Target: phosphoribosyl-ATP pyrophosphatase from Pseudomonadota.

Target sequence: MSEFDALLKELYELVRERKDSGMNNSYTAALFKKGRSRIAQKVGEEAVETVIAAMKGDKKELIDESADLMFHLFVLLAEADVTLDEVIYELQKRRMKRDNDRD

Starting antibody Fv, numbered sequentially along each chain: VH: QVQLVQSGGEVKKPGASVKVSCKASGYTFTDSQISWVRQAPGQGLEWMGWINPGDGDTNYEQKFQGRVTMTTDTSTGTAYMELRSLTSDDTAVYYCARRAPLDGSVPPISSYGVWGQGTTVTVSS VL: DIQLTQSPDSLAVSLGERATINCKSSQSPNEGHFFELLIAWYQQKPGQPPKLLIYWASRRASGVPDRFSGSGSGTDFTLTISSLQAEDVAVYYCQQRHLYTITFGGGTKVDIK

Computed backbone of the complex, before any changes:
């Protein structure tokens, strides 16, 4: 497993831990407490900020906003009981279908 | 019984190099990152860098960039840390530490649950 | 460049009393850096390697007594020993990951008063 894969897996598992822990003053735990509507709003906001950063051509800002978007997407997945593995499996299925269609 | 066993202590002169070994046992060597951490006498822990034995990827702390080389020998399950251009400030105990795979009894990847016994390196003229 | 500042540098506590150790990250809290706030705590006795106590700020490692607990929010984290025992005399370190780098705090020495 690459370090990149390990980091993503750890980040997702931490997000899940915060859903169950009820840790006070945790930003992540507060999002789960506020519920799906607030989490979904954050995903949309970060997606727009990512687009804006891309159109400005600001590489550092694009990196920052992309990280925020990925984090909030993980929170949404965890809130909806969708695992990161399920998403990756779907991507792998789409890749395998495309490769088979080429043959 | 996961273990990390390090090479013996060394005495070096300024300007020399040292290469410390860390022999891993009790797990699949390529599954887990190894960090090197040093501790000068009476001082705190200082992270030097890590190596991922699975693909050989490394990341060195800025202070050591250019002076340190971390390698592995997967056939023997051994990690190595080489530090060049030694000065008296490099006198320390050098530890290797394993980041364990996620198996329920082992800490997650950002924590180091298994440590070697330490290797004392003394740099004196 | 992330620094972890531990306080106090040393602490003397009577047997059976509470010991509290603080760790503050120099990283500015913002919404884009949540995974960099992964705090671990280690215990180190003279002549021994460090031993992991707490990971993910509050999760106790296997075999660690219940008297050890971790907490915190934002950039401020705490290790608490609820009832100090003689075998808890040691130096304690916090540790954070920031992207691909690891940072340790300066250490807090705990002694019996």
């Amino acid at each position: 497993m690459s370090e990149f894969d390990a980091l993503l897996k750890e980040l997702y598992e931490l997000v899940r831990e915060r859903k169950d822990s009820g840790m006070n003053n945790s930003y992540t735990a507060a999002l789960f407490k506020k519920g799906r509507s607030r989490i979904a709003q954050k995903v949309g906001e970060e997606a727009v900020e990512t687009v804006i950063a891309a159109m400005k051509g600001d590489k550092k800002e694009l990196i920052d906003e992309s990280a925020d978007l990925m984090f909030h997407l993980f929170v949404l997945l965890a809130e909806a009981d969708v695992t990161l593995d399920e998403v990756i499996y779907e991507l792998q299925k789409r890749r395998m279908k495309r490769d088979n269609d080429r043959d | 019984q996961v273990q990390l066993v390090q090479s013996g202590g060394e005495v070096k002169k300024p300007g020399a190099s040292v290469k410390v070994s860390c022999k891993a046992s009790g797990y699949t060597f390529t599954d887990s990152q190894i960090s090197w951490v040093r501790q000068a006498p009476g001082q705190g822990l200082e992270w030097m860098g890590w190596i991922n034995p699975g693909d050989g990827d490394t990341n060195y702390e800025q202070k050591f960039q250019g002076r340190v080389t971390m390698t592995t020998d997967t056939s023997t399950g051994t990690a190595y840390m080489e530090l060049r251009s030694l000065t008296s400030d490099d006198t320390a105990v050098y530890y290797c530490a394993r980041r364990a795979p996620l198996d329920g009894s082992v800490p997650p990847i950002s924590s180091y649950g298994v440590w070697g016994q330490g290797t004392t390196v003394t740099v004196s003229s | 460049d992330i620094q972890l500042t531990q306080s106090p540098d040393s602490l003397a506590v009577s047997l059976g009393e509470r010991a509290t150790i603080n760790c503050k990250s120099s990283q500015s809290p913002n919404e884009g850096h949540f995974f960099e706030l992964l705090i671990a705590w280690y215990q180190q006795k003279p002549g021994q390697p460090p031993k992991l106590l707490i990971y993910w700020a509050s999760r106790r490692a296997s075999g660690v007594p219940d008297r050890f607990s971790g907490s915190g929010s934002g950039t401020d984290f705490t290790l608490t020993i609820s009832s100090l025992q003689a075998e808890d005399v040691a130096v304690y370190y916090c540790q954070q990951r920031h992207l691909y780098t690891i940072t340790f705090g300066g250490g807090t020495k705990v002694d019996i008063k």

Every structure and binding effect described here is a computational prediction, not a measurement.

## Candidate 1

Do VL E31I and VL W56D together raise, lower or preserve binding to the target?

Result: They lower predicted binding. VL W56 hydrogen-bonds to target E10, lies against target E10, L14 and E17, and makes a backbone hydrogen bond with target R18. VL E31 has no lasting contact. The mutant cannot be placed reliably, but aspartate probably gives up the ring's packing and brings negative charge near the target's glutamates. The starting design remains the reference, meaning the best design so far.

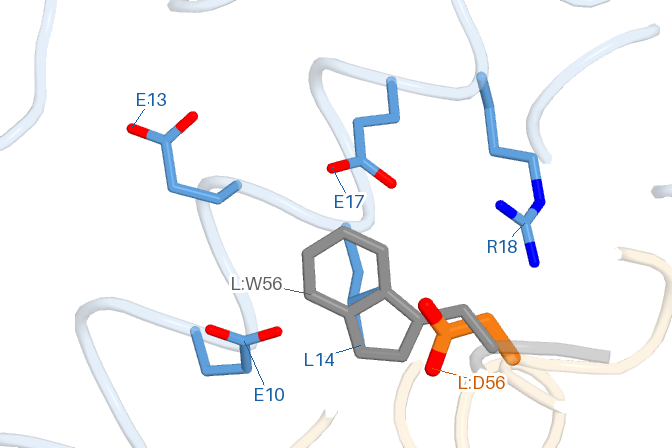
VL W56D near target E10, L14, E17 and R18, with the old side chain gray, the new one orange and target residues blue. Dashes in these pictures mark polar contacts in a single prediction; the description keeps to bonds found in a majority of the models.

## Candidate 2

Would VH W50M with VL G32P tighten or loosen the grip on the target?

Result: Loosen it greatly, by prediction. In the reference, VH W50 rests against target E3 and VL G32 only grazes target D68. The mutant's binding position is uncertain. Methionine may be a poor substitute for the broad ring, or proline may distort CDR-L1. Neither mutation is kept.

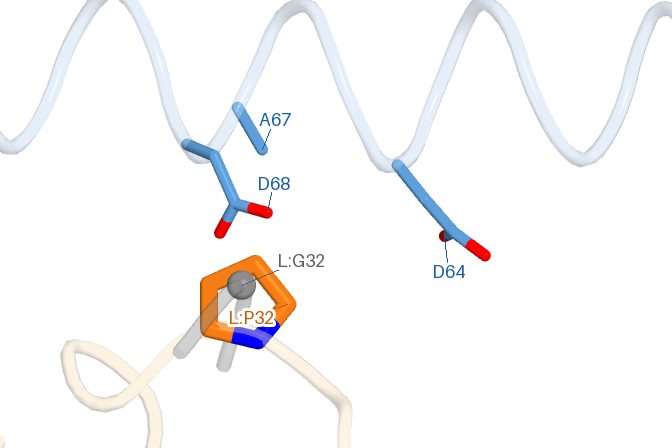
VL G32P near target D64, A67 and D68.

## Candidate 3

Does VH S110K with VL L38N improve affinity?

Result: No, predicted affinity drops sharply. Both original residues meet target E10: VH S110 through backbone and side-chain hydrogen bonds, VL L38 through packing. No dependable complex emerges for the mutant. Despite its complementary charge, lysine may be too long for the serine's place, and asparagine removes a nonpolar surface. The reference stands.

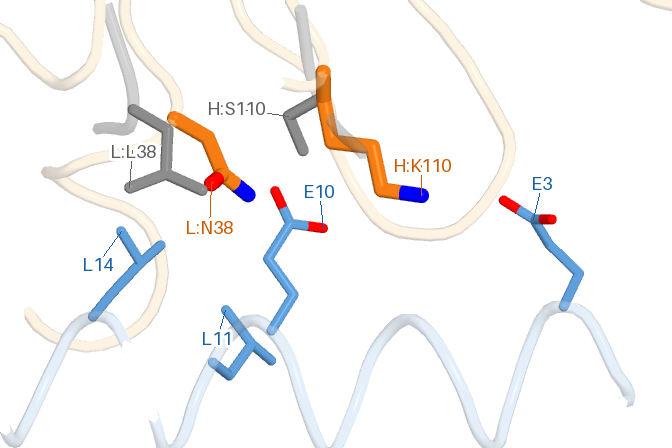
VH S110K and VL L38N near target E3, E10, L11 and L14.

## Candidate 4

Is the variant with VH N52I and VL F35P better, worse or the same as the reference?

Result: Far worse in predicted binding. VH N52 only brushes target M1 and E3, VL F35 has no stable contact here, and the mutant's placement is unresolved, so contacts do not explain the loss. Proline may restrict the shape of CDR-L1. Both mutations are dropped.

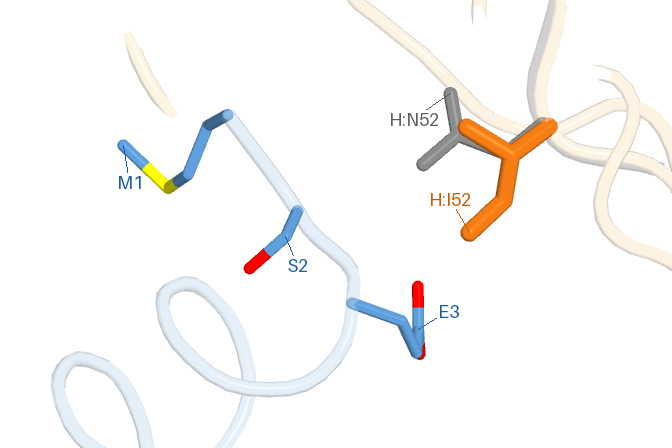
VH N52I, laid onto the reference pose, near target M1, S2 and E3.

## Candidate 5

Weaker or stronger: the binder with VL H33K and VL R59K?

Result: Stronger, as modelled. VL H33 hardly reaches target D68, whereas the longer, positive lysine forms a salt bridge with it. VL R59K trades a salt bridge to target E17 for packing against it.

The binder also shifts, bringing VH P107 against target K9 and VL F34 against target D68 and H72. The new bridge plausibly helps, but neither mutation is tested alone. Both carry forward in the new reference.

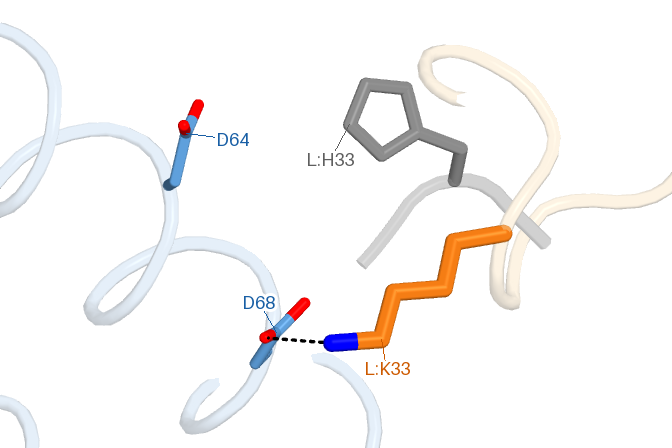
VL H33K near target D64 and D68.

## Candidate 6

Do VH P107V and VH P108D raise, lower or preserve binding?

Result: They lower predicted binding steeply. VH P107 sits against target K9 and VH P108 against target M1, and the mutant has no trustworthy placement. Losing both prolines may make CDR-H3 too flexible, and charged aspartate may suit the nonpolar methionine poorly. The reference is unchanged.

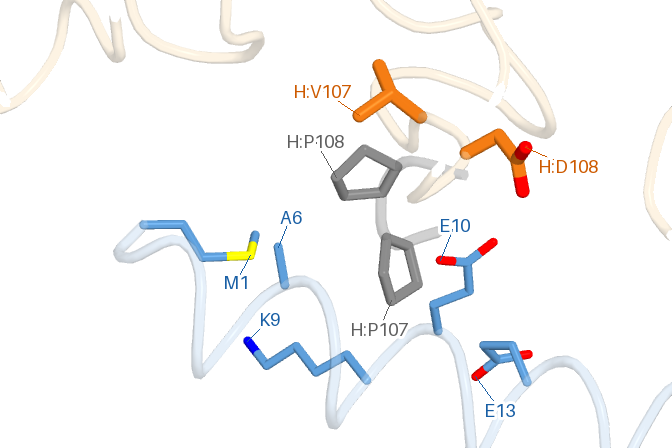
VH P107V and P108D, laid onto the reference pose, near target M1, A6, K9, E10 and E13.

## Candidate 7

Would VH D55S with VL S58Y tighten or loosen the grip?

Result: Loosen it, the prediction says. VH D55S gives up a faint touch on target S2. VL S58Y keeps contact with target M23 and adds packing against target R18, but elsewhere VL F35 separates from target F71. Making room for tyrosine may cost that aromatic contact. Neither mutation is kept.

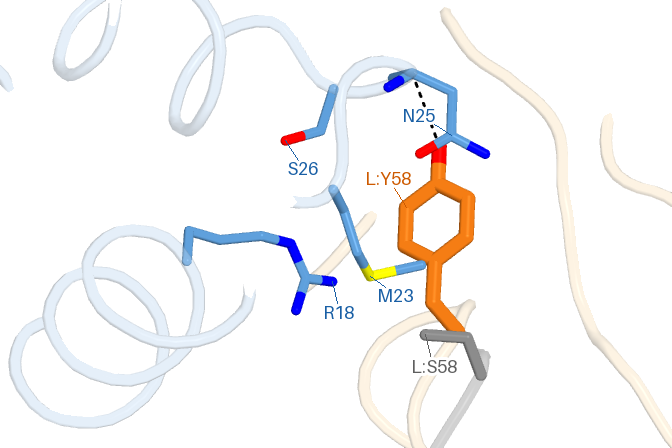
VL S58Y near target R18, M23, N25 and S26.

## Candidate 8

Is the variant with VL F34M and VL Y100T better, worse or the same as the reference?

Result: Worse in computed binding. VL F34 lies against target Y27, D68, F71 and H72, while methionine reaches target L11 and F71. VL Y100 covers target E3 and L7, while threonine meets target F4 instead.

VL F35 also loses target F71, and VL E36 loses its hydrogen bond to target S26. Removing both rings probably disturbs the surrounding fit. The reference stands.

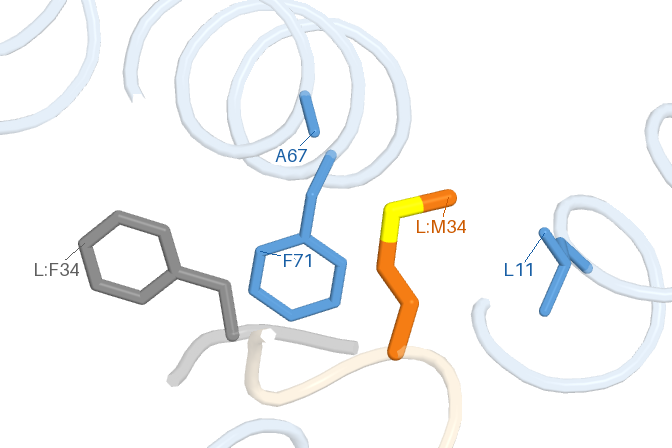
VL F34M near target L11, A67 and F71, with the reference laid onto the new pose.

## Candidate 9

Does VL L38K with VL W56Y improve affinity?

Result: No, predicted affinity falls a long way. VL L38 touches target E10. VL W56 spans target E10, E13, L14 and E17, with hydrogen bonds to target E10 and R18. The mutant's contacts cannot be assigned reliably. Tyrosine may cover too little of this helix, and lysine may be costly to bury even beside a glutamate. Both are discarded.

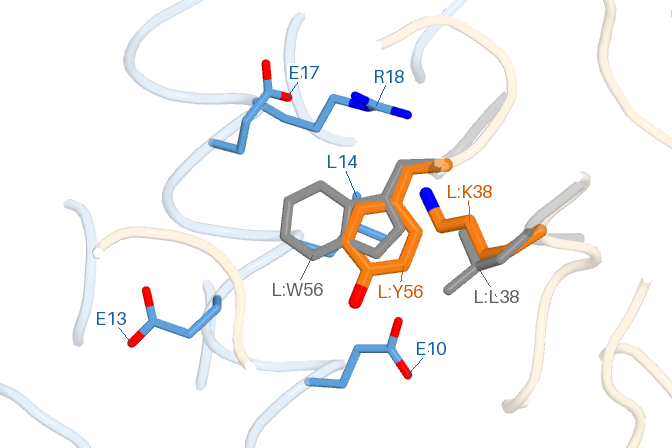
VL W56Y and L38K, laid onto the reference pose, near target E10, E13, L14, E17 and R18.

## Candidate 10

Weaker or stronger: the binder with VH P107V and VL F34H?

Result: Much stronger, by prediction. VH V107 keeps proline's contact with target K9 and adds target E13. VL H34 gives up phenylalanine's wider packing to concentrate on target D68, where its polar ring both packs and forms a hydrogen bond.

Nearby, VH L102 gains target E13, and VL F35 gains target V15 and F74, probably burying more nonpolar surface. VH P107V also appears in candidate 6, which suggests that the loss there involves VH P108D. This candidate becomes the reference, keeping both mutations.

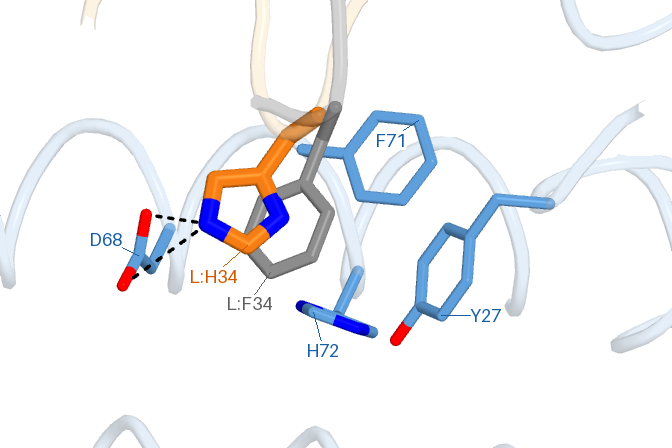
VL F34H near target Y27, D68, F71 and H72.

## Candidate 11

Do VL F35V and VL K59S raise, lower or preserve binding?

Result: They lower modelled binding greatly. VL F35 nestles among target L11, V15, F71 and F74, while valine, probably too short, holds no lasting contact. VL K59S exchanges packing and a salt bridge with target E17, both present in this reference, for a hydrogen bond to target R18.

VH L102, V107 and P108 lose target E13, K9 and M1, respectively. VL R97 gains a salt bridge to target E10 and VL Y100 gains target L7, apparently too little to compensate. The reference stays.

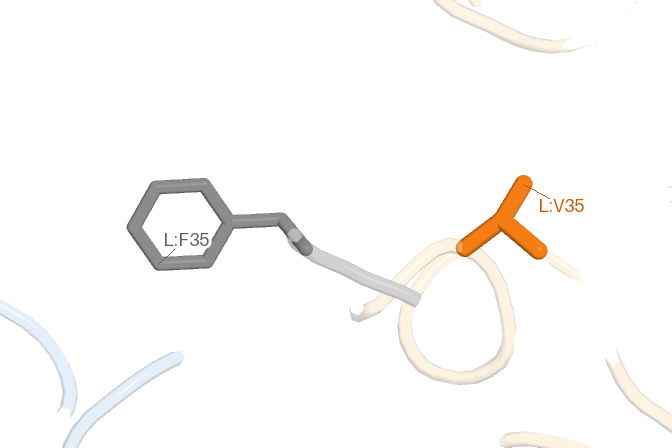
VL F35V, with the reference laid onto the new pose and no target residue close enough to draw.

## Candidate 12

Would VL H34Y with VL R97L tighten or loosen the grip?

Result: Loosen it severely, as computed. VL Y34 keeps the hydrogen bond to target D68 but packs against target F71 instead. VL R97L loses a salt bridge to target E3 and now only skims target L7.

Although VL L37 gains target L14, VL F35 loses target L11, V15 and F71. The missing charge may matter, or tyrosine may crowd out its neighbour. Neither mutation is kept.

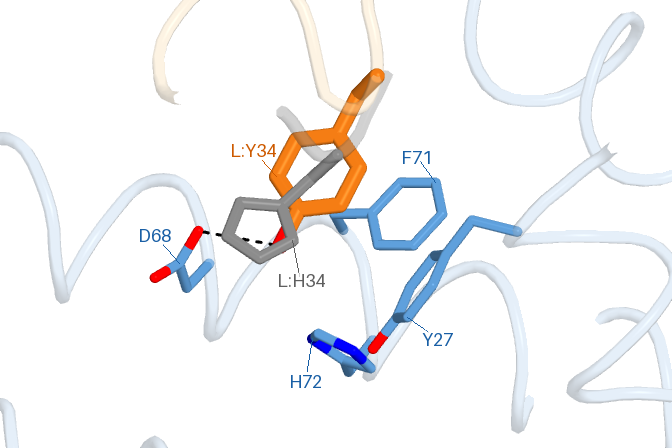
VL H34Y near target Y27, D68, F71 and H72.

## Candidate 13

Does VH I109V with VL F35L improve affinity?

Result: No, expected affinity drops sharply. VH I109 only grazes target E10, whereas valine makes a backbone hydrogen bond with it and packs against target A6 and L7. VL K33 also regains a salt bridge to target D68.

However, VL L35 has no steady hold on the nonpolar patch that phenylalanine fills. VH L102, VL E36 and VL L38 also lose packing with target E13, R18 and L11, respectively. The patch seems to need a ring's size and shape as well as hydrophobicity. The reference stands.

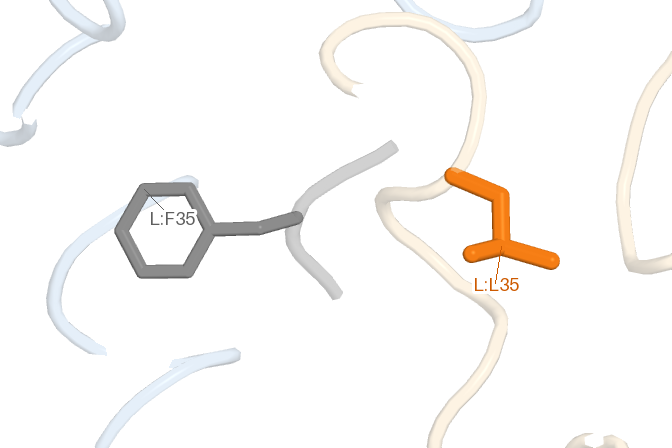
VL F35L, with the reference laid onto the new pose and no target residue near enough to show.

## Candidate 14

Is the variant with VH N52R and VH S110D better, worse or the same as the reference?

Result: Far worse in predicted binding. VH N52 hydrogen-bonds to the backbone of target M1, and VH S110 to target E10. The mutant yields no reliable arrangement. Aspartate probably repels target E10, and arginine may be too bulky beside the target's N-terminus. Both are dropped.

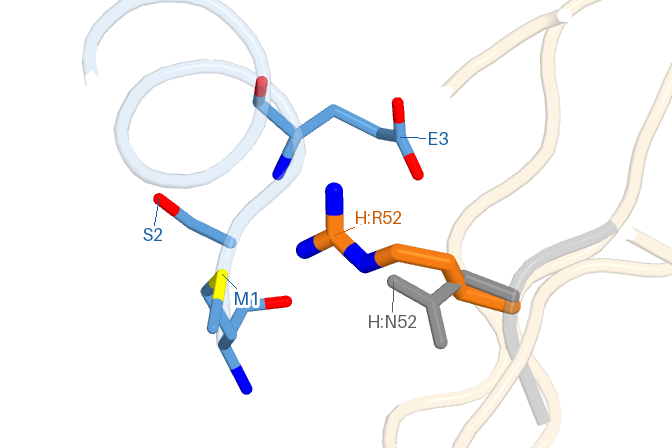
VH N52R, laid onto the reference pose, near target M1, S2 and E3.

## What the predictions favor

Candidate 10 is the best overall, with predicted binding far better than the start and a confidently modelled interface. It carries VH P107V and VL H33K, F34H and R59K.

Final sequence: VH: QVQLVQSGGEVKKPGASVKVSCKASGYTFTDSQISWVRQAPGQGLEWMGWINPGDGDTNYEQKFQGRVTMTTDTSTGTAYMELRSLTSDDTAVYYCARRAPLDGSVVPISSYGVWGQGTTVTVSS VL: DIQLTQSPDSLAVSLGERATINCKSSQSPNEGKHFELLIAWYQQKPGQPPKLLIYWASKRASGVPDRFSGSGSGTDFTLTISSLQAEDVAVYYCQQRHLYTITFGGGTKVDIK

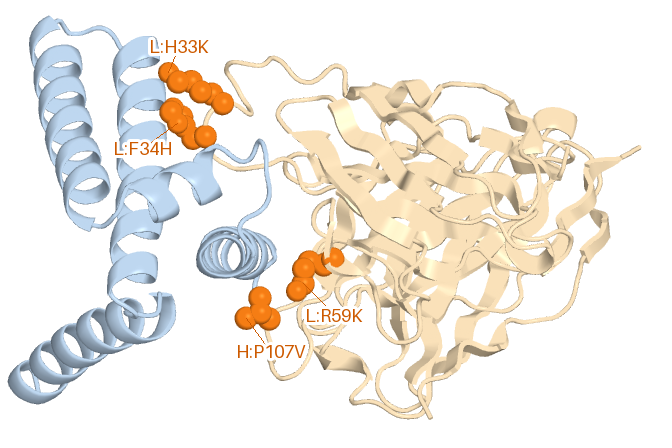
The final complex, with the target pale blue, the binder pale orange and side chains that differ from the start as orange spheres.

Because the mutations come in pairs, preferences at single positions are inferences. Along the target's acidic N-terminal helix, the predictions favor positive partners at the ends: VH R99 and VL R97 for target E3, and VL K59 for target E17. Target E3 also takes a hydrogen bond from VH Q33 and packing from VH W50. Around target E10, they favor small, polar VH S110, nonpolar VL L38 and the broad ring of VL W56, with compact VH V107 and P108 packing nearby.

In CDR-L1, they favor phenylalanine at VL 35 for target L11, V15, F71 and F74, with lysine at VL 33 and histidine at VL 34 near target D68.

They disfavor smaller side chains at VL 35 or 56, new prolines at VL 32 or 35, aspartate at VH 108, and loss of the charge at VL 97. They also disfavor the charged residues tried at VH 110 and VL 38, even when the charge complements target E10.